# Minibinder replacements against a Uma2 family endonuclease

The target is a Uma2 family endonuclease from a Chloroflexota bacterium.

Target sequence: MSNYEMELAEASESEDEEDEPMPTAEHSFICANLITELNIFLRGKNLGWIFDSTLEYRFPNENKAGKKVSRYPDVSFVQQEHLPDNIRSYLKVAPDLVVEVISPSDKDYDIDDKVDEYQRSGVRLIWVIHPASRTVDVYQIANGPKSQRYIGEEELEGGDVIPGFKLKVSAIFNYPLPPKEIGIVESSSKE

Starting binder: SRLGRRYARLPTEAILILQGPDDAEADELFDRVLAFYQKFQSGELTEADVDELEAAIEAFANR

In silico complex, binder last:
Amino acid sequence: MSNYEMELAEASESEDEEDEPMPTAEHSFICANLITELNIFLRGKNLGWIFDSTLEYRFPNENKAGKKVSRYPDVSFVQQEHLPDNIRSYLKVAPDLVVEVISPSDKDYDIDDKVDEYQRSGVRLIWVIHPASRTVDVYQIANGPKSQRYIGEEELEGGDVIPGFKLKVSAIFNYPLPPKEIGIVESSSKE
Amino acid sequence: SRLGRRYARLPTEAILILQGPDDAEADELFDRVLAFYQKFQSGELTEADVDELEAAIEAFANR
């Protein structure tokens, strides 16, 4: 069985949430905020495309256990020039930006392994979002495993990956919170 | 809750289908997404807002 045939078999399995547990409402709000803010900036600029967690990336490298790496980042961005000419082709390139939102099931060593795998595959910019502390760790491929932590009104930057994009960390966490989370307006609940 | 997950999913669904099209219908849907997003952030979303955006997304996808 060739690696190509195994890759096709893995790609044919349409598993929704992939290898992750069902995301929390907060995880989903963070992803929605980020995808929305990115798209507001990107619309009309032809810089590239955003993808959600349903897109599988297949990397040629193997993990520490010797297995092929397959990842479903929470949010990813591929620059326009890296997208294939034929949109019906599978995306075999590493994304230019990967975003991972930490869930209660994530372990520190799992995140370290993901970052290493992404960087070895050519991902240039990685944002690891921590909902509990409301912080973002930014990894740039040139800096290897070192990250810079951003919080509050500090700005994430797209750098060379998304030129001109800037976003305050606080904007990522701008959503109603439990138990005061009233995303449902009480006056209309009886329809 | 089911409504809470719809909040987060709907802007994402709309934005993903809007990345290619650049016509007047796409611009209209994008404006609806922006209005929805502002209500989400302010905590002012209603179930009617969610139902309306969901219907608009479906209509756009089936056009």
């Amino acid at each position: 069985m060739s690696n190509y045939e195994m890759e096709l078999a893995e790609a044919s399995e349409s598993e929704d949430e992939e290898d992750e547990p069902m995301p929390t409402a907060e995880h989903s709000f963070i992803c929605a905020n980020l995808i929305t803010e990115l798209n507001i900036f990107l619309r009309g600029k032809n810089l590239g495309w955003i993808f959600d967690s349903t897109l599988e990336y297949r990397f040629p490298n193997e993990n520490k256990a010797g297995k092929k790496v397959s990842r479903y980042p929470d949010v990813s961005f591929v620059q326009q020039e890296h997208l294939p000419d034929n949109i019906r082709s599978y995306l075999k390139v590493a994304p230019d930006l990967v975003v991972e939102v930490i869930s209660p099931s994530d372990k520190d060593y799992d995140i370290d392994d993901k970052v290493d795998e992404y960087q070895r595959s050519g991902v240039r910019l990685i944002w690891v979002i921590h909902p509990a502390s409301r912080t973002v760790d930014v990894y740039q491929i040139a800096n290897g495993p070192k990250s810079q932590r951003y919080i509050g009104e500090e700005e994430l930057e797209g750098g060379d990956v998304i030129p001109g994009f800037k976003l305050k960390v606080s904007a990522i966490f701008n959503y109603p919170l439990p138990p005061k989370e009233i995303g449902i307006v009480e006056s209309s609940s009886k329809e | 809750s089911r409504l809470g997950r719809r909040y987060a999913r709907l802007p994402t669904e709309a934005i993903l289908i809007l990345q290619g099209p650049d016509d007047a219908e796409a611009d209209e849907l994008f404006d609806r997404v922006l209005a929805f997003y502002q209500k989400f952030q302010s905590g002012e979303l209603t179930e009617a807002d969610v139902d309306e955006l969901e219907a608009a997304i479906e209509a756009f996808a089936n056009r």

All structures and binding outcomes here are computed predictions, not measurements.

## Trial 1: A26E

Binder A26, in helix 2, only grazes target R43. With A26E, predicted affinity worsens sharply, and the starting binder remains the working design. The model cannot place the variant with confidence. Glutamate might be expected to pair with arginine, but its added size, or its charge next to binder D27, may interfere.

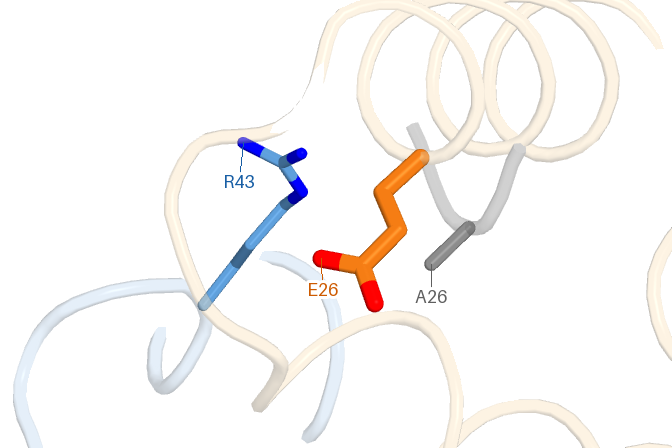
A26E beside target R43, with the old side chain gray, the new one orange and target residues blue. Here and below, any dashes link polar atoms that lie close in one sampled model; the text follows the consensus of the predictions, so the two can differ.

## Trial 2: L3F + Q19N + F40N

In helix 1, binder L3 touches target I184, while Q19 rests on target W49 and I50 and hydrogen-bonds to the I50 backbone. Binder F40, in helix 2, lies against target F29, Y175 and P176.

Relative to the working design, the combination is predicted to strongly disfavor complex formation and is dropped. No reliable pose emerges. Asparagine may be too short at 19 or too polar at 40, but the effects cannot be separated.

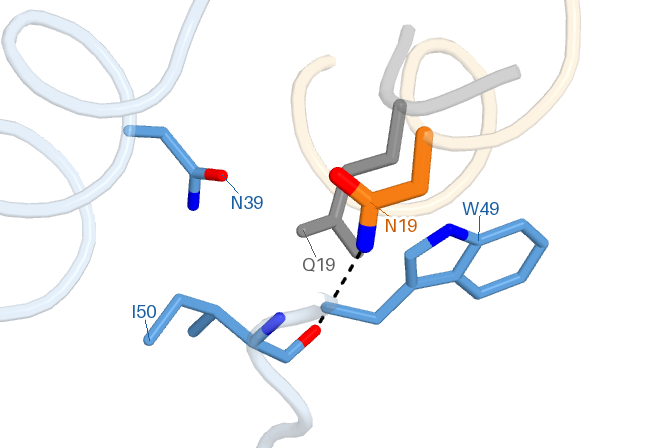
Q19N with target N39, W49 and I50.

## Trial 3: T12I

Binder T12, in helix 1, touches target I35. Predicted affinity increases with T12I, which enters the working design. The pose shifts, and the isoleucine reaches target C31, A32 and D52 as well as I35. It keeps threonine's branching but trades the hydroxyl for more hydrocarbon, which probably suits this largely nonpolar patch.

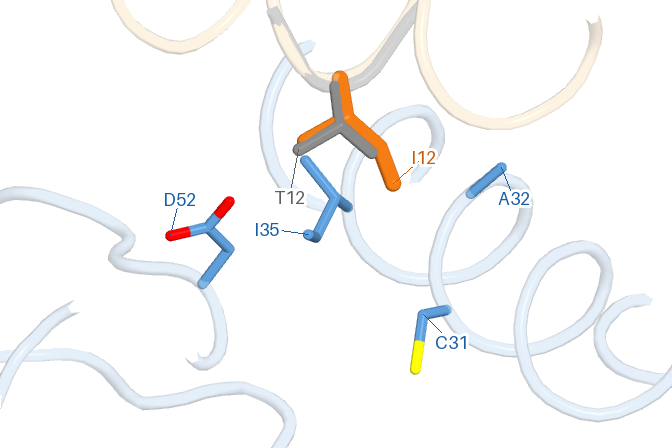
T12I with target C31, A32, I35 and D52.

## Trial 4: F40L

The ring of binder F40 meets target F29, Y175 and P176. F40L gives a much worse predicted binder, with no dependable pose, so F40 stays. Hydrophobicity alone seems insufficient: these target rings probably need a broad, flat partner, which neither leucine nor the earlier asparagine provides.

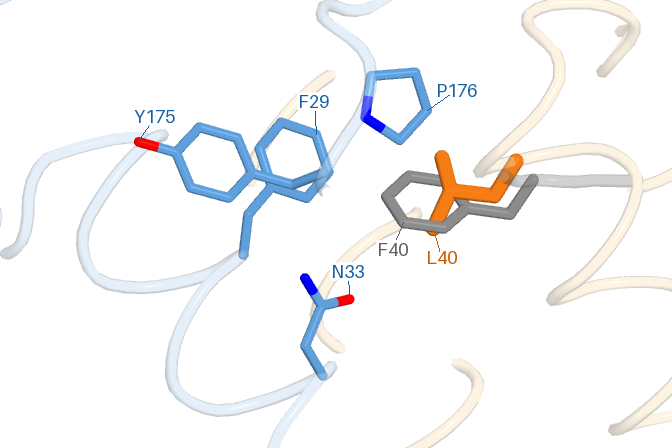
F40L with target F29, N33, Y175 and P176.

## Trial 5: I15M

Binder I15, in helix 1, sits against target I35, T36 and N39. With I15M, modeled binding comes out stronger, and the replacement is kept.

The pose shifts, with methionine touching target T36 and N39 but no longer I35. Binder L16 gains contact with target I50, and binder Q19 with target N39. A flexible, unbranched side chain may let the helix settle more closely against the target.

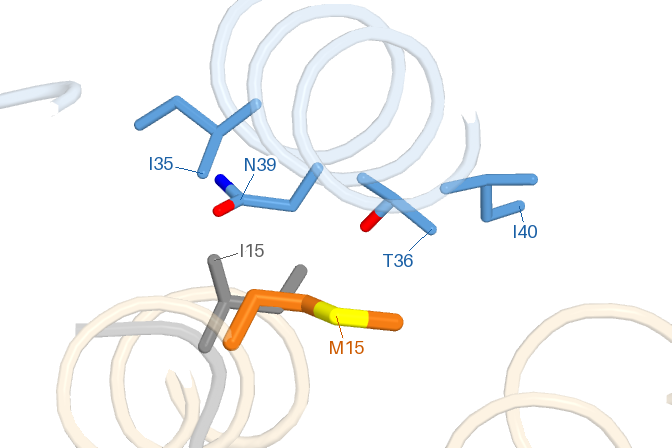
I15M with target I35, T36, N39 and I40.

## Trial 6: D27N + Y37M + V50A

In helix 2, binder D27 forms a salt bridge with target R43, and binder Y37 contacts target N33, T36 and E37, hydrogen-bonding to E37. Binder V50, in helix 3, has no lasting target contact. Predicted affinity improves, and all three replacements carry forward.

Binder N27 holds target R43 through a hydrogen bond, and binder M37 lies against target A32, N33 and T36. Binder A50 stays clear of the target. Elsewhere, the backbone of binder P21 gains a hydrogen bond to target R43 and binder Q41 gains bonds to target N33 and N174, while binder Q19 loses contact with target N39. The slimmer methionine may let helix 2 seat better, though no single replacement can be credited.

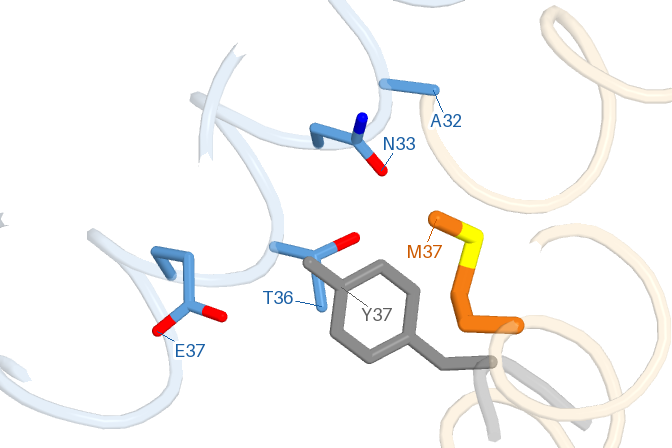
Y37M with target A32, N33, T36 and E37.

## Trial 7: F30Y

Binder F30, in helix 2, leans on target I40 and R43. Relative to the working design, F30Y is predicted to disfavor complex formation and is set aside.

Tyrosine keeps the contact with target R43 but loses I40. The hydrogen bonds from binder P21 to target R43 and binder Q41 to target N174 disappear, although the binder M15 backbone gains one to target N39. The added hydroxyl may push the ring off its nonpolar partner.

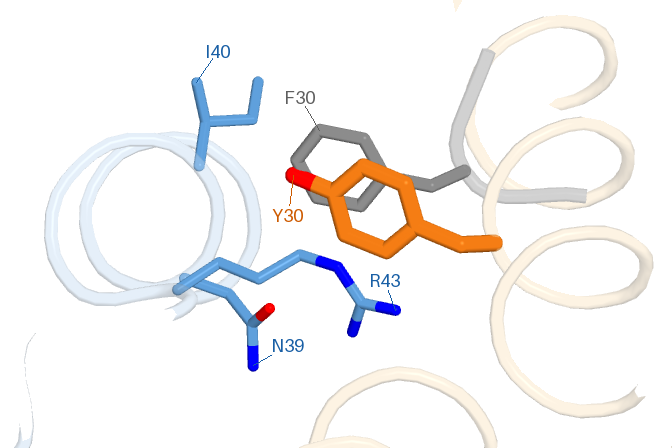
F30Y with target N39, I40 and R43.

## Trial 8: M15Y

Binder M15 rests on target T36 and N39. Predicted affinity decreases greatly with M15Y, so methionine stays. The model finds no trustworthy pose. A rigid ring is probably too bulky for a site that accepts isoleucine and favors methionine.

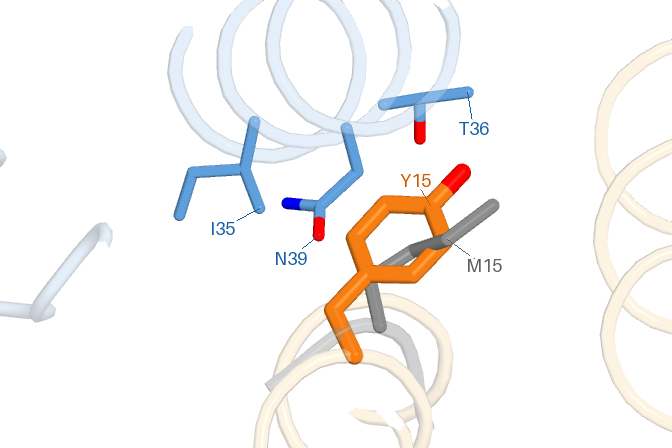
M15Y laid onto the earlier design's pose, with target I35, T36 and N39.

## Trial 9: D22R

Binder D22, in the loop after helix 1, brushes target R43. D22R makes a far worse predicted binder and is discarded. The new arginine has no stable target contact, the pose shifts, and binder L18 and P21 lose their backbone hydrogen bonds to target R43. A positive charge here may repel R43 or reshape the loop that holds it.

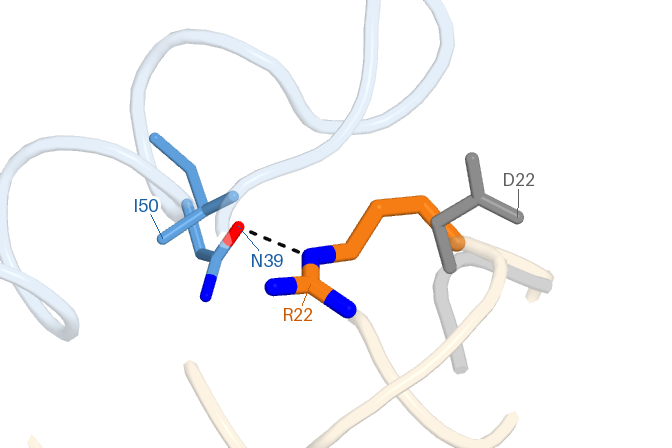
D22R, with the old binder laid onto the new pose and target N39 and I50 drawn.

## Trial 10: F36E

Binder F36, in helix 2, makes no consistent contact with the target. With F36E, predicted binding comes out far weaker, and F36 is retained. No convincing pose forms, and the interface contacts do not explain why. The phenylalanine may support the binder's own fold, where a charge would be costly.

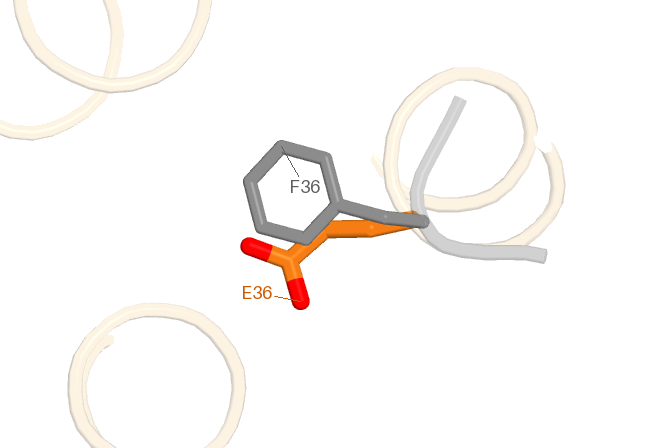
F36E laid onto the earlier design's pose, with no target residue near enough to draw.

## Trial 11: R5Y + I12L + L16P

Along helix 1, binder R5 touches target M22, binder I12 meets target C31, A32 and I35, and binder L16 meets target I50 and D52. Predicted affinity worsens greatly, and none of the three replacements is kept.

In the shifted pose, binder Y5 and P16 make no steady target contact, and binder L12 touches target I35 and D52. Binder M15 loses target T36, and binder M37 loses target A32 and N33. Proline within a helix is a likely cause, since it lacks a backbone hydrogen-bond donor, but this trial does not isolate it.

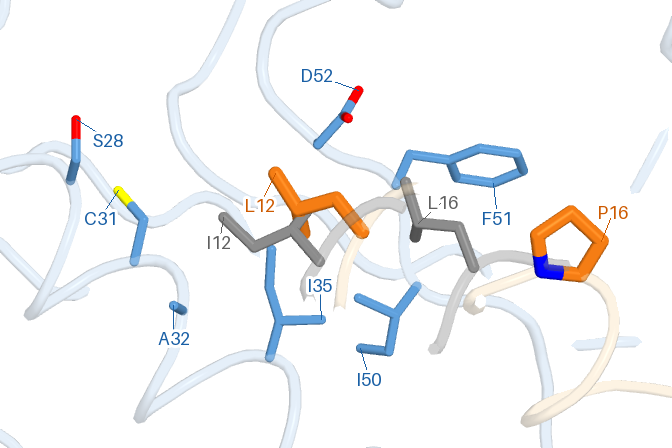
I12L and L16P with target S28, C31, A32, I35, I50, F51 and D52.

## Trial 12: R9K

Binder R9, in helix 1, does not regularly touch the target. R9K is predicted to leave complex formation essentially unaffected, and the working design keeps R9. Lysine also stays off the target and preserves the charge, which probably explains the tolerance.

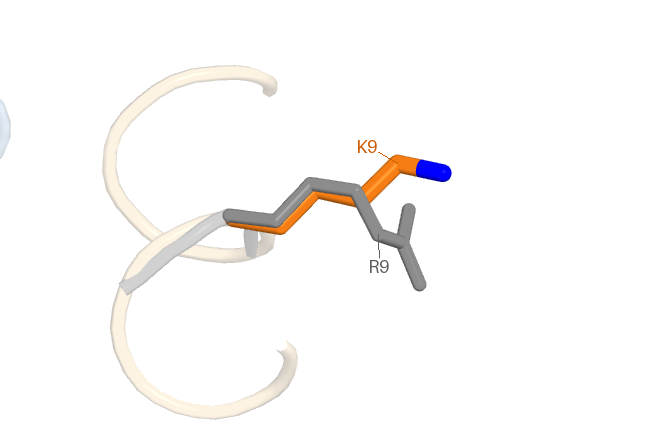
R9K, with no target residue near enough to draw.

## Trial 13: Q41M

Binder Q41, in helix 2, hydrogen-bonds to target N33 and N174 and rests against N174. Predicted affinity decreases steeply with Q41M, so glutamine stays. Methionine still touches target N174 but makes neither hydrogen bond. The two side chains are similar in size, suggesting that the amide is what matters.

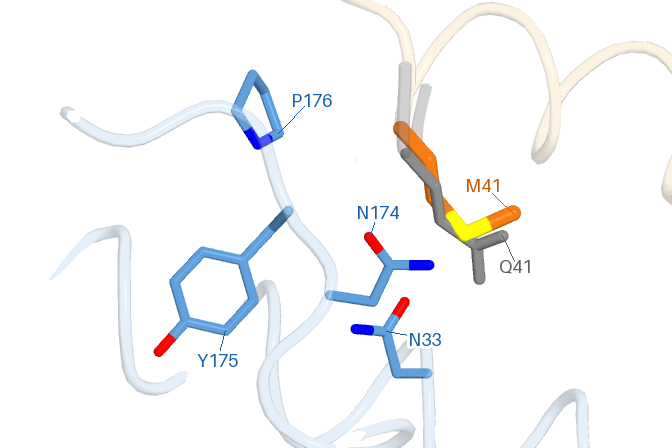
Q41M with target N33, N174, Y175 and P176.

## Trial 14: P11I

Binder P11, in helix 1, skims target A32. P11I brings no clear change in predicted binding and is not adopted. Isoleucine makes fuller contact with target A32 and binder R5 gains target A25, but binder M37 loses A32. The gains and the loss may cancel.

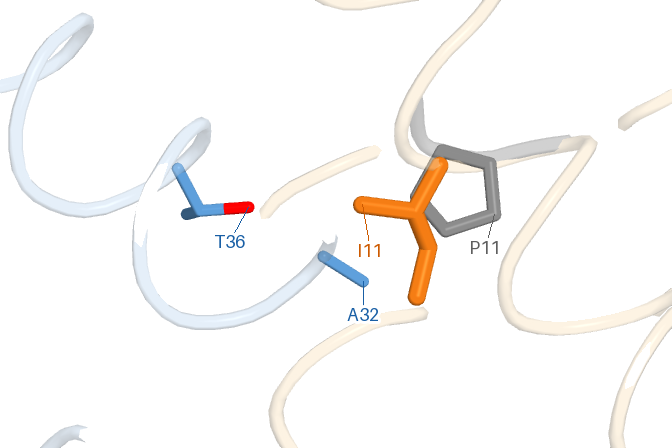
P11I, with the old binder laid onto the new pose and target A32 and T36 drawn.

## Trial 15: R5M

Binder R5 lies against target M22. With R5M, modeled binding comes out about equal to that of the working design, which keeps R5. Methionine only grazes target A25 and S28, so the M22 contact probably contributes little.

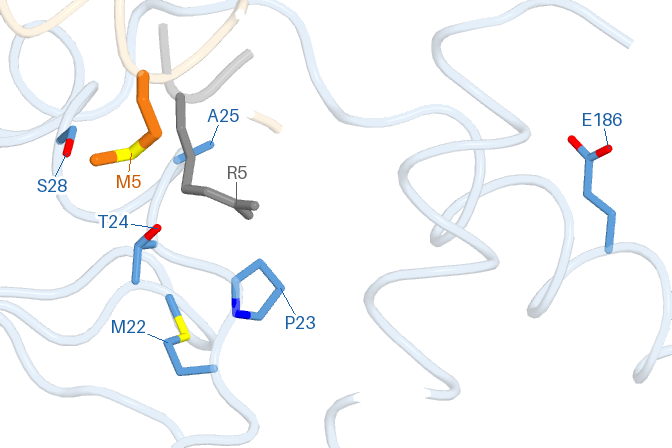
R5M with target M22, P23, T24, A25, S28 and E186.

## Trial 16: L34A

Binder L34, in helix 2, contacts target I40. Predicted affinity worsens with L34A, and leucine stays. Alanine makes no lasting target contact and is probably too short to cover I40. A new hydrogen bond from binder R5 to the target P23 backbone and a restored contact between binder Q19 and target N39 apparently do not compensate.

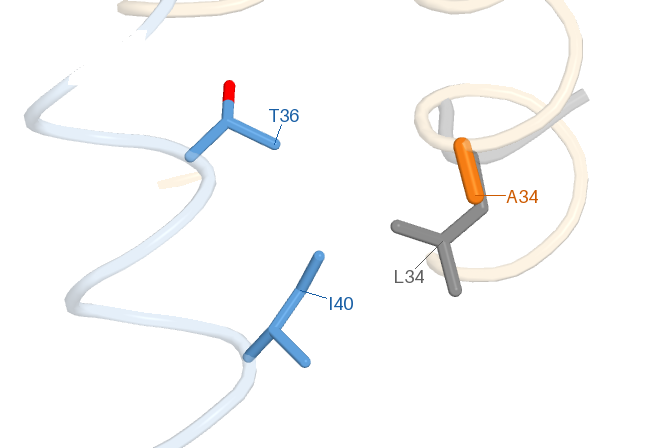
L34A with target T36 and I40.

## The final design

The best design overall comes from trial 6 and carries T12I + I15M + D27N + Y37M + V50A. It is predicted to bind far better than the starting binder, with a confidently modeled interface.

Final binder: SRLGRRYARLPIEAMLILQGPDDAEANELFDRVLAFMQKFQSGELTEADADELEAAIEAFANR

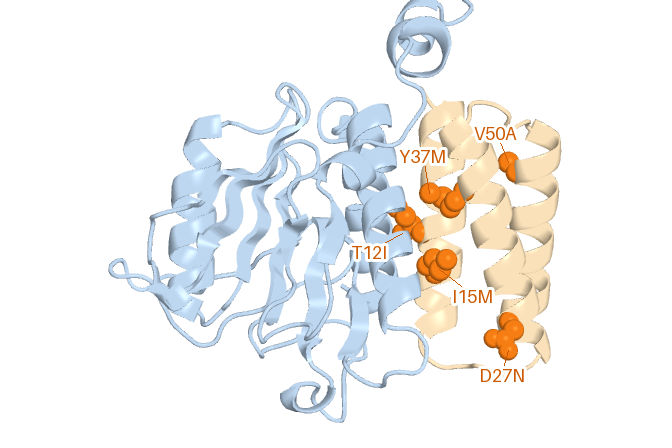
The final complex, with the target pale blue, the binder pale orange and side chains that differ from the start as orange spheres.

## What the predictions favor

The predictions favor two binder helices lying along the target helix that includes A32, I35, T36 and I40. On binder helix 1, they prefer isoleucine at 12 for the nonpolar patch and flexible methionine at 15. Binder L16 and Q19 meet the target strand around I50, though neither is tested alone.

On binder helix 2, they favor phenylalanine at 30 and leucine at 34 to cover target I40, phenylalanine at 40 against target F29 and Y175, and glutamine at 41 to hydrogen-bond with target N33 and N174. Target R43 is held by binder N27 and the backbones of binder L18 and P21. Binder N27, M37 and A50 are supported only as a group.

Binder positions 5, 9 and 11 tolerate the single replacements tried. The predictions argue against a bulky ring at binder position 15, arginine at 22, glutamate at 26 or 36, a hydroxyl on the ring at 30, smaller side chains at 34 or 40, losing the amide at 41 and, less certainly, proline at 16.